Target, an ArsR family transcriptional regulator from Pseudomonadota: MMDMLSEEAVRMKERVEEASAFLKSLANPDRLLVACALVDGERSVRELEDLLGIRQPGLSQQLGALREAGLVVARKAGKQVFYRLADPRVETFITTMHALFCAPQAGRGGDGDGH

Starting design, a 78-residue minibinder: MSKAERILRGLELAIEYAESDNPAKRAIAYGFLYGFLEALDNGEDMSQEELVKAMERLFRRFMRRVRAVEEEDDLFDD

Modelled complex:
Amino acid sequence: MMDMLSEEAVRMKERVEEASAFLKSLANPDRLLVACALVDGERSVRELEDLLGIRQPGLSQQLGALREAGLVVARKAGKQVFYRLADPRVETFITTMHALFCAPQAGRGGDGDGH
Amino acid sequence: MSKAERILRGLELAIEYAESDNPAKRAIAYGFLYGFLEALDNGEDMSQEELVKAMERLFRRFMRRVRAVEEEDDLFDD
């Protein structure tokens, strides 16, 4: 009986640590922007530099952190390196945050002015 | 403060509270972080509107508990 409660507490703690690590990887402005840029599909390092204006070596550091956290993967295509989102929860997180920023401002169907 | 700024501040606070030496702050963060990850995992089964409302409820509950703990600390420190 006590073993089952202990197992539940351990699983809960593990889930919380997972959530914390996920948020720490994305609650950085530059890493969040990189993740946003990848929502629509993979991009090369050069495309990310051009789109985000993040200078090297800062962009490589952010991509490295995301890769180490398992949130992106890299593939080589000739002399270019492409990155894409690897964890589907990243896309869900990004789209949800974007909707939160704009919800419920679409109309007066609900209480959209935020009081 | 914009809604976006409040949300980002809330995420930063959740991370700080999860690492706090104060067990009450850790408990508050754990409740939020558990619910947050569960919502992300189950997001495919929810409409975008439902998911957004669930996240708003999580953030509001979290910030309410943060304010209660910090108000108690202020009174205690006085």

The site was a helical surface with a hydrophobic centre, formed by target F22, L23 and F93 and bordered by the basic R15, K24 and R89. Binder helix 1 ran from target F101 to K24, helix 2 covered the centre and the stretch from target M12 to A19, and helix 3 lay against target T96 and L100. All structures and binding outcomes were estimated computationally, and none was measured. Each mutant was compared with the baseline, the best design up to that point.

Together, E12→M and I15→V were predicted to make the binder tighter than the starting design. In helix 1, E12 had lacked a steady partner, whereas methionine reached target A27. Valine kept the isoleucine's contacts with target L23 and K24 and added S20. Broader packing may explain the gain, although neither edit was tested alone. Both were carried into the baseline.

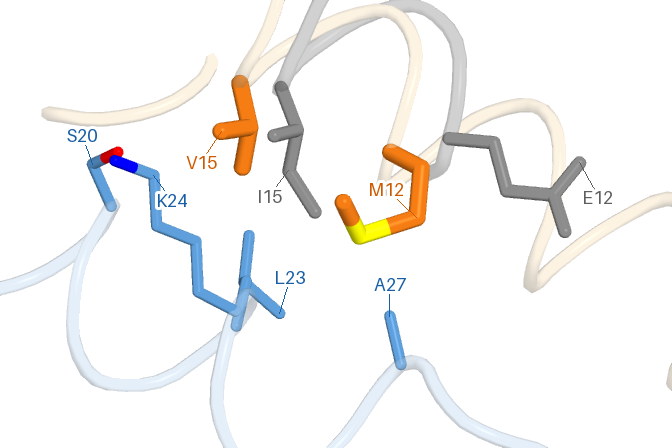
E12→M and I15→V, with old side chains in gray, new ones in orange, and target S20, L23, K24 and A27 in blue. In every panel, a dashed line is a polar contact in that particular model; some don't hold up in repeat predictions, and the text doesn't count them.

The Y30→A mutant, modelled with the target, appeared to be a weaker binder. Alanine at this helix 2 position still touched target V16, as tyrosine had, but binder V15 lost target S20. A methyl group probably covered this end of the site less fully than the ring.

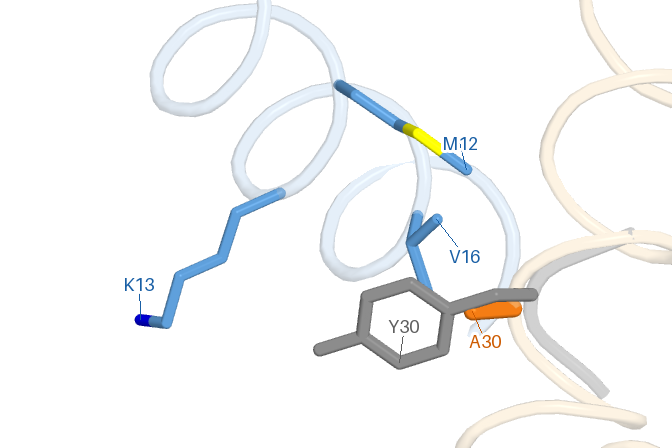
Y30→A beside target M12, K13 and V16.

The predicted effect of Y30→F was weaker binding. Phenylalanine retained the contact with target V16, so the contacts did not explain the decline. Because the edit removed only the hydroxyl, that group appeared to matter, and Y30 stayed.

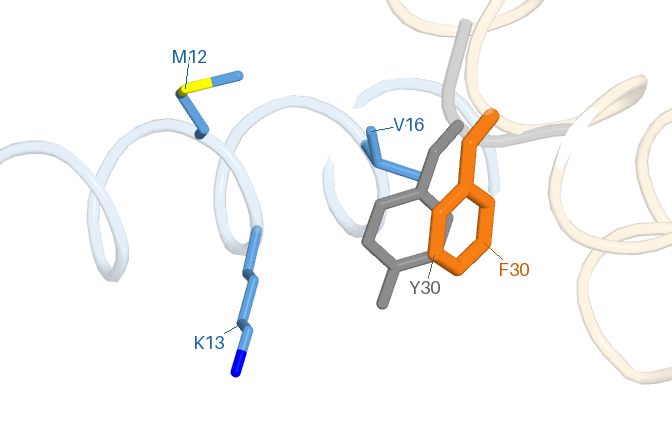
Y30→F beside target M12, K13 and V16.

Once I7→F was introduced, predicted binding became tighter. In the baseline, this helix 1 isoleucine had rested on target F101, and phenylalanine reached M97 as well. Binder L8 also gained target M97, and binder Q48 gained target A99. The larger ring plausibly filled out a patch whose methionine and aromatic side chains suited it. This mutant became the baseline.

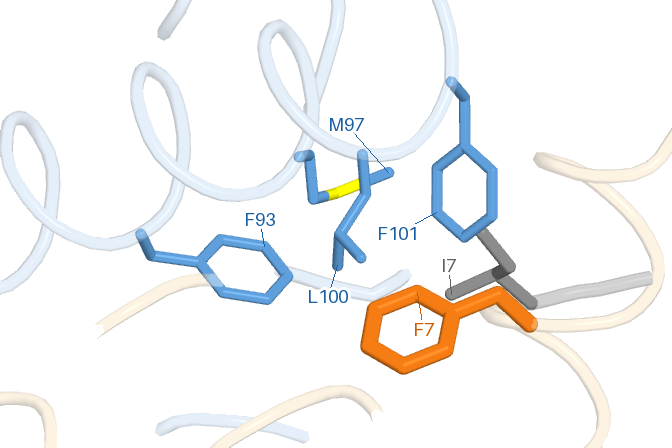
I7→F among target F93, M97, L100 and F101.

L33→D was predicted to make the binder far looser than the baseline. In helix 2, leucine had covered target V16 and A19. Aspartate left V16, lay against A19, S20 and L23, and formed a hydrogen bond to S20. Other contacts rearranged: binder L8 traded target M97 for P29, for example, and binder M12 lost target L23 and K24. The hydrogen bond probably could not repay the cost of burying a charge among nonpolar groups.

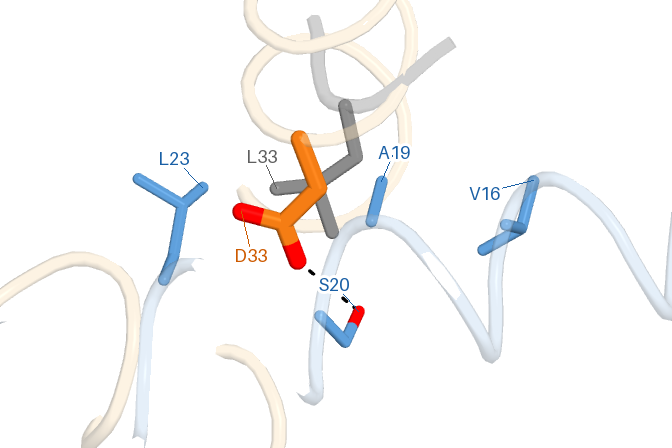
L33→D with target V16, A19, S20 and L23.

Modelled in complex, the mutant carrying L8→Y and L33→I seemed a much weaker binder. Binder L8 had contacted target A27, L32 and M97, and binder L33 had contacted V16 and A19. The mutant could not be placed reliably, leaving its contacts unknown. Either the bulky tyrosine or the β-branched isoleucine may have fitted poorly where leucine had sat.

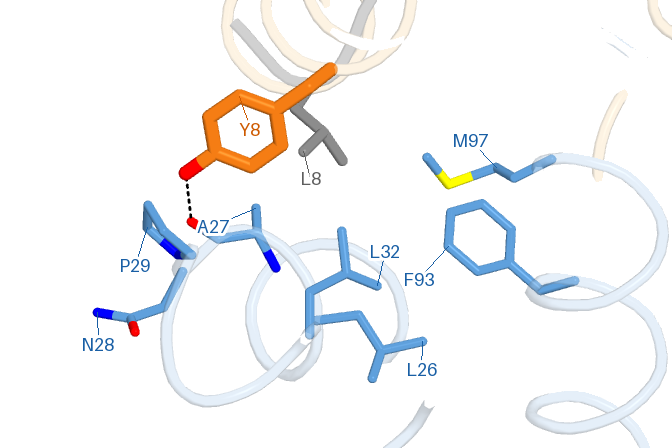
L8→Y with nearby target residues, including A27, L32 and M97.

The computed effect of D41→T was that binding became neither stronger nor weaker. The helix 2 aspartate had formed salt bridges with target R15 and R89, which gave way to a hydrogen bond from threonine to R15. A neutral polar group therefore seemed sufficient at this edge. The baseline kept D41.

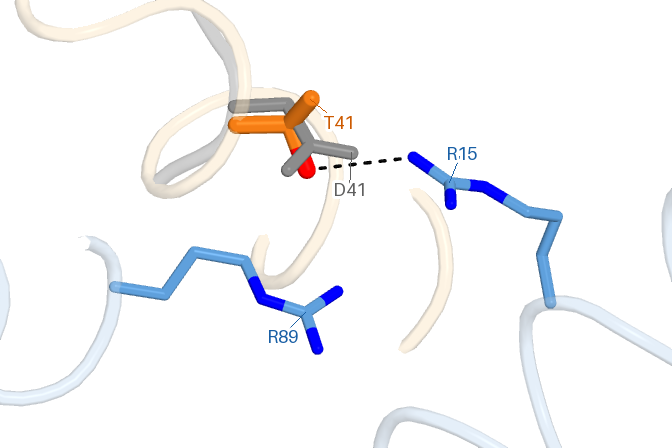
D41→T near target R15 and R89.

With F36→Y and V52→L in place, the binder was expected to be far weaker. F36 in helix 2 had sat against target F22, L23 and F93, but tyrosine kept only F93. In helix 3, leucine added target T96 and A99 to the valine's contact with L100, while binder Q48 lost A99. A hydroxyl in the hydrophobic centre was a plausible cause, though the edits were not separated.

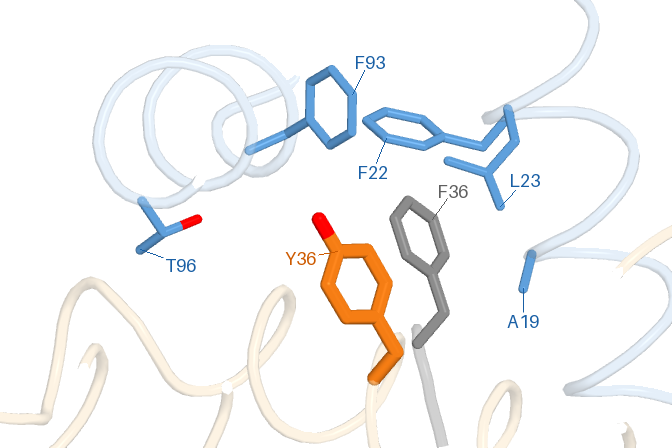
F36→Y among target A19, F22, L23, F93 and T96.

A18→Q with L40→V was predicted to loosen binding greatly. Binder A18 in helix 1 had only grazed target V16 and S20, whereas L40 in helix 2 had nestled among target F22, R89, T92 and F93. No dependable arrangement of the complex emerged. Valine may have been too short for that space, or glutamine too large for the alanine's position.

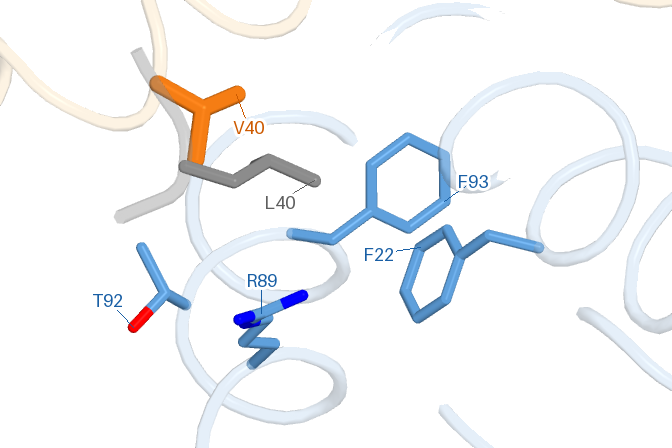
L40→V with target F22, R89, T92 and F93.

The mutant combining K3→Y and Y30→E appeared, as modelled, to bind more weakly. Near the start of helix 1, position 3 exchanged target F101 for L100 and R108. Y30 had spanned target M12, K13 and V16 in this baseline, and glutamate kept only V16. Binder L8 also lost target M97, and binder M12 lost target K24. The result agreed with the earlier replacements of Y30, but K3→Y may have contributed.

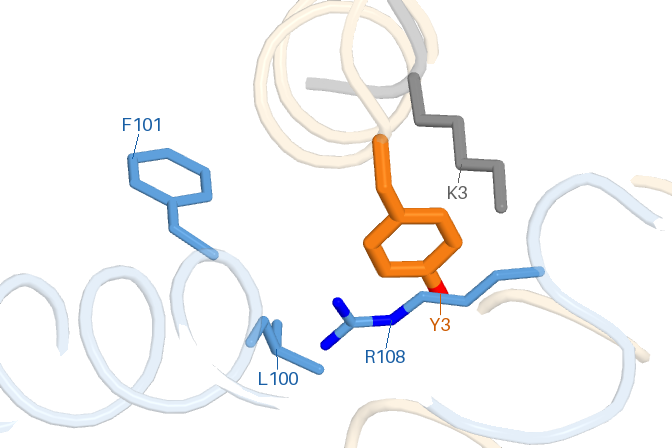
K3→Y near target L100, F101 and R108.

The expected effect of E19→D with L37→V was a decline in binding. Binder E19 in helix 1 had formed a salt bridge with target K24, which aspartate scarcely reached. In helix 2, valine kept the leucine's contacts with target R15 and A19 but lost E18 and R89. Both edits preserved chemical character while shortening a side chain, suggesting that reach mattered at one or both positions.

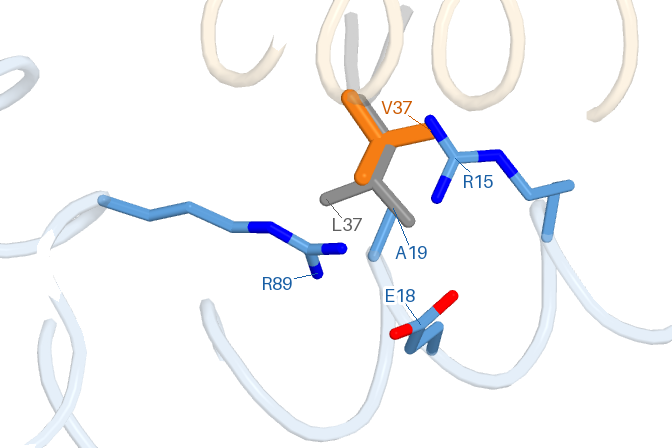
L37→V beside target R15, E18, A19 and R89.

After E38→L and E49→F were introduced, computed binding became weaker. Leucine removed the salt bridge from helix 2 to target R15 and found no lasting contact in its place, and binder Y30 lost target M12. Position 49 in helix 3 had no steady target partner before or after. The lost charge pair may have been responsible, although an effect of the phenylalanine could not be excluded.

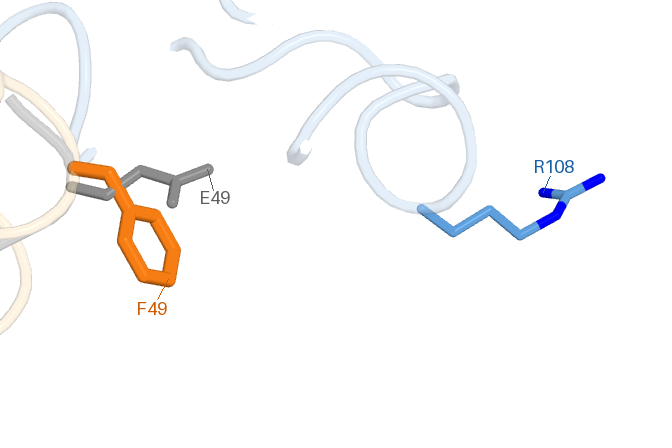
E49→F shown with target R108.

L40→F made the binder much looser in the predictions. The ring retained target R89, T92 and F93 but lost F22. Although binder L33 gained target L23, helix 1 gave up contacts, with its M12 losing target L23 and K24 and its V15 losing S20. The ring probably fitted poorly and shifted the binder. Alongside the mutant containing L40→V, this suggested a space shaped for leucine.

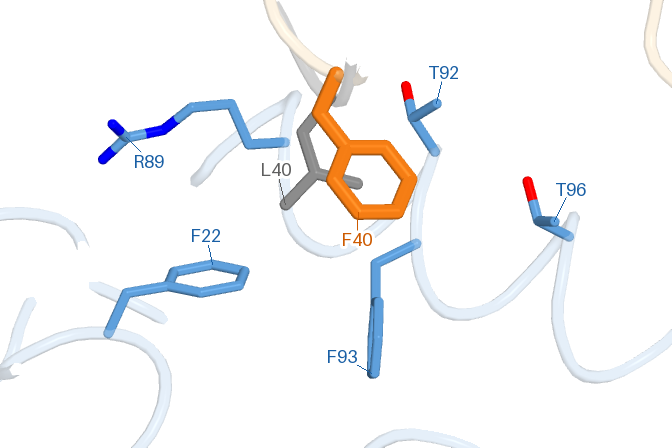
L40→F among target F22, R89, T92, F93 and T96.

In the modelled complex, the L11→V and E38→Y mutant seemed a far weaker binder. L11 in helix 1 had bridged target L23 and F93, but valine reached only L23. Tyrosine gave up the salt bridge to target R15 without a steady replacement. Binder M12, V15 and Y30 also lost target L23, S20 and K13, respectively. Thinner central packing and the missing charge could both have contributed.

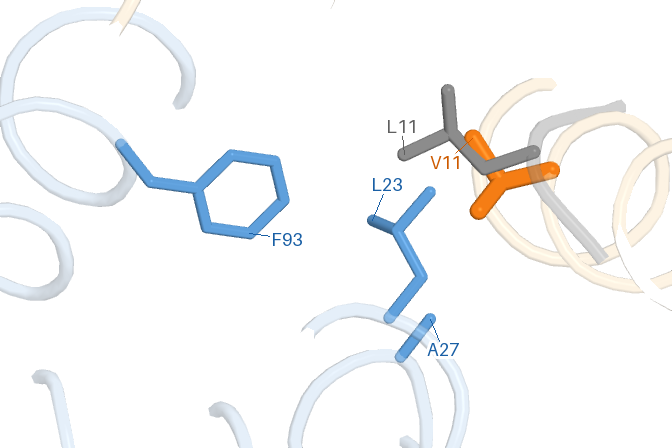
L11→V beside target L23, A27 and F93.

The predicted effect of K3→L with F36→L was a large loss of binding. Binder K3 had touched target F101, and F36 had engaged target F22, L23 and F93. The mutant's position on the target was too uncertain to assign contacts. Leucine may have underfilled the centre, consistent with a need for phenylalanine there, although F36 was never edited alone.

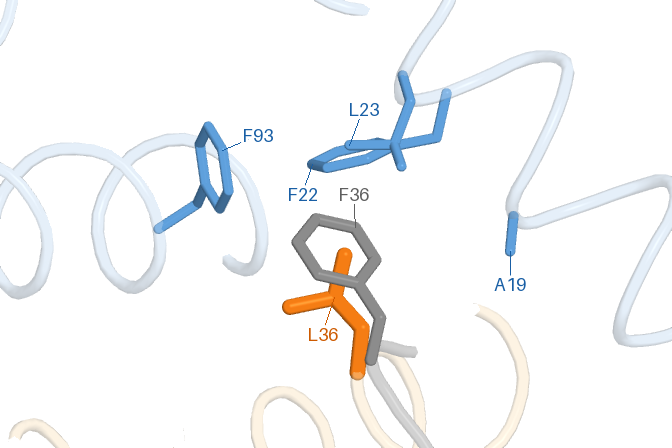
F36→L with target A19, F22, L23 and F93.

Once K3→A and L51→V were introduced, the design became a tighter predicted binder. Alanine touched target F101 as lysine had, and valine in helix 3, like leucine, only brushed target T96 and T92. Binder Q48 lost target A99. These contacts did not explain the gain, and neither edit could be credited alone. Both were retained.

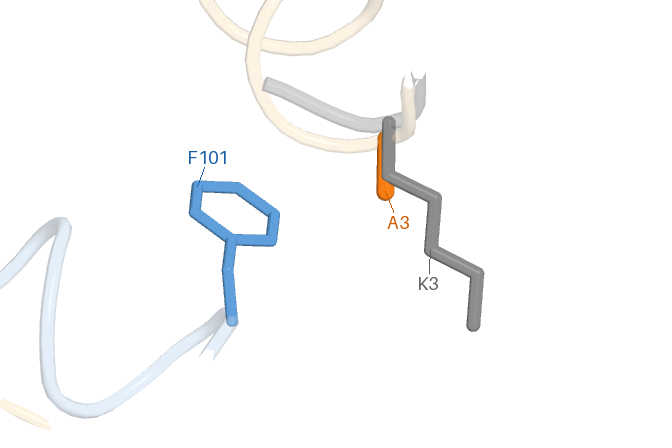
K3→A beside target F101.

This last mutant was the best design overall and was predicted to bind far better than the start, with a confidently modelled interface. It carried K3→A, I7→F, E12→M, I15→V and L51→V.

Final design: MSAAERFLRGLMLAVEYAESDNPAKRAIAYGFLYGFLEALDNGEDMSQEEVVKAMERLFRRFMRRVRAVEEEDDLFDD

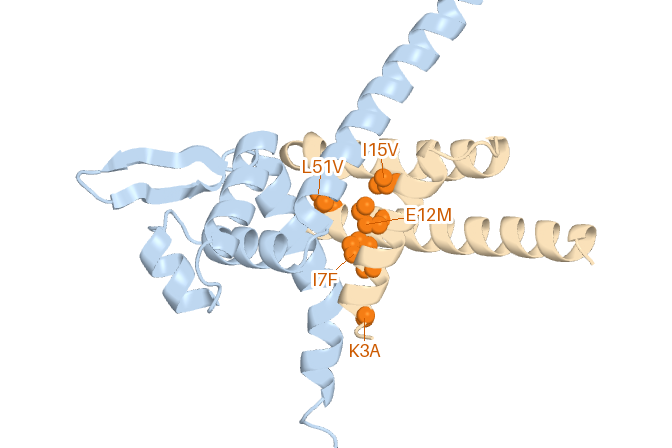
The final complex, with the target in pale blue, the binder in pale orange and side chains that differ from the start as orange spheres.

Overall, the predictions favored closely fitted nonpolar side chains over target F22, L23 and F93, supplied by binder L11, F36 and L40. Around these, they favored an aromatic F7 against target M97 and F101, leucines at binder positions 8, 33 and 37, and tyrosine at 30. Binder M12 with V15, and A3 with V51, were favored as pairs. At the rim, the preferred designs kept binder E19 and E38, which had paired with target K24 and R15, while position 41 accepted aspartate or threonine. Single edits argued against a charge at binder position 33, a ring at 40 and removal of the hydroxyl at 30. Paired edits argued, less directly, against replacing binder F36, enlarging L8 or shortening L11, L37 and L40.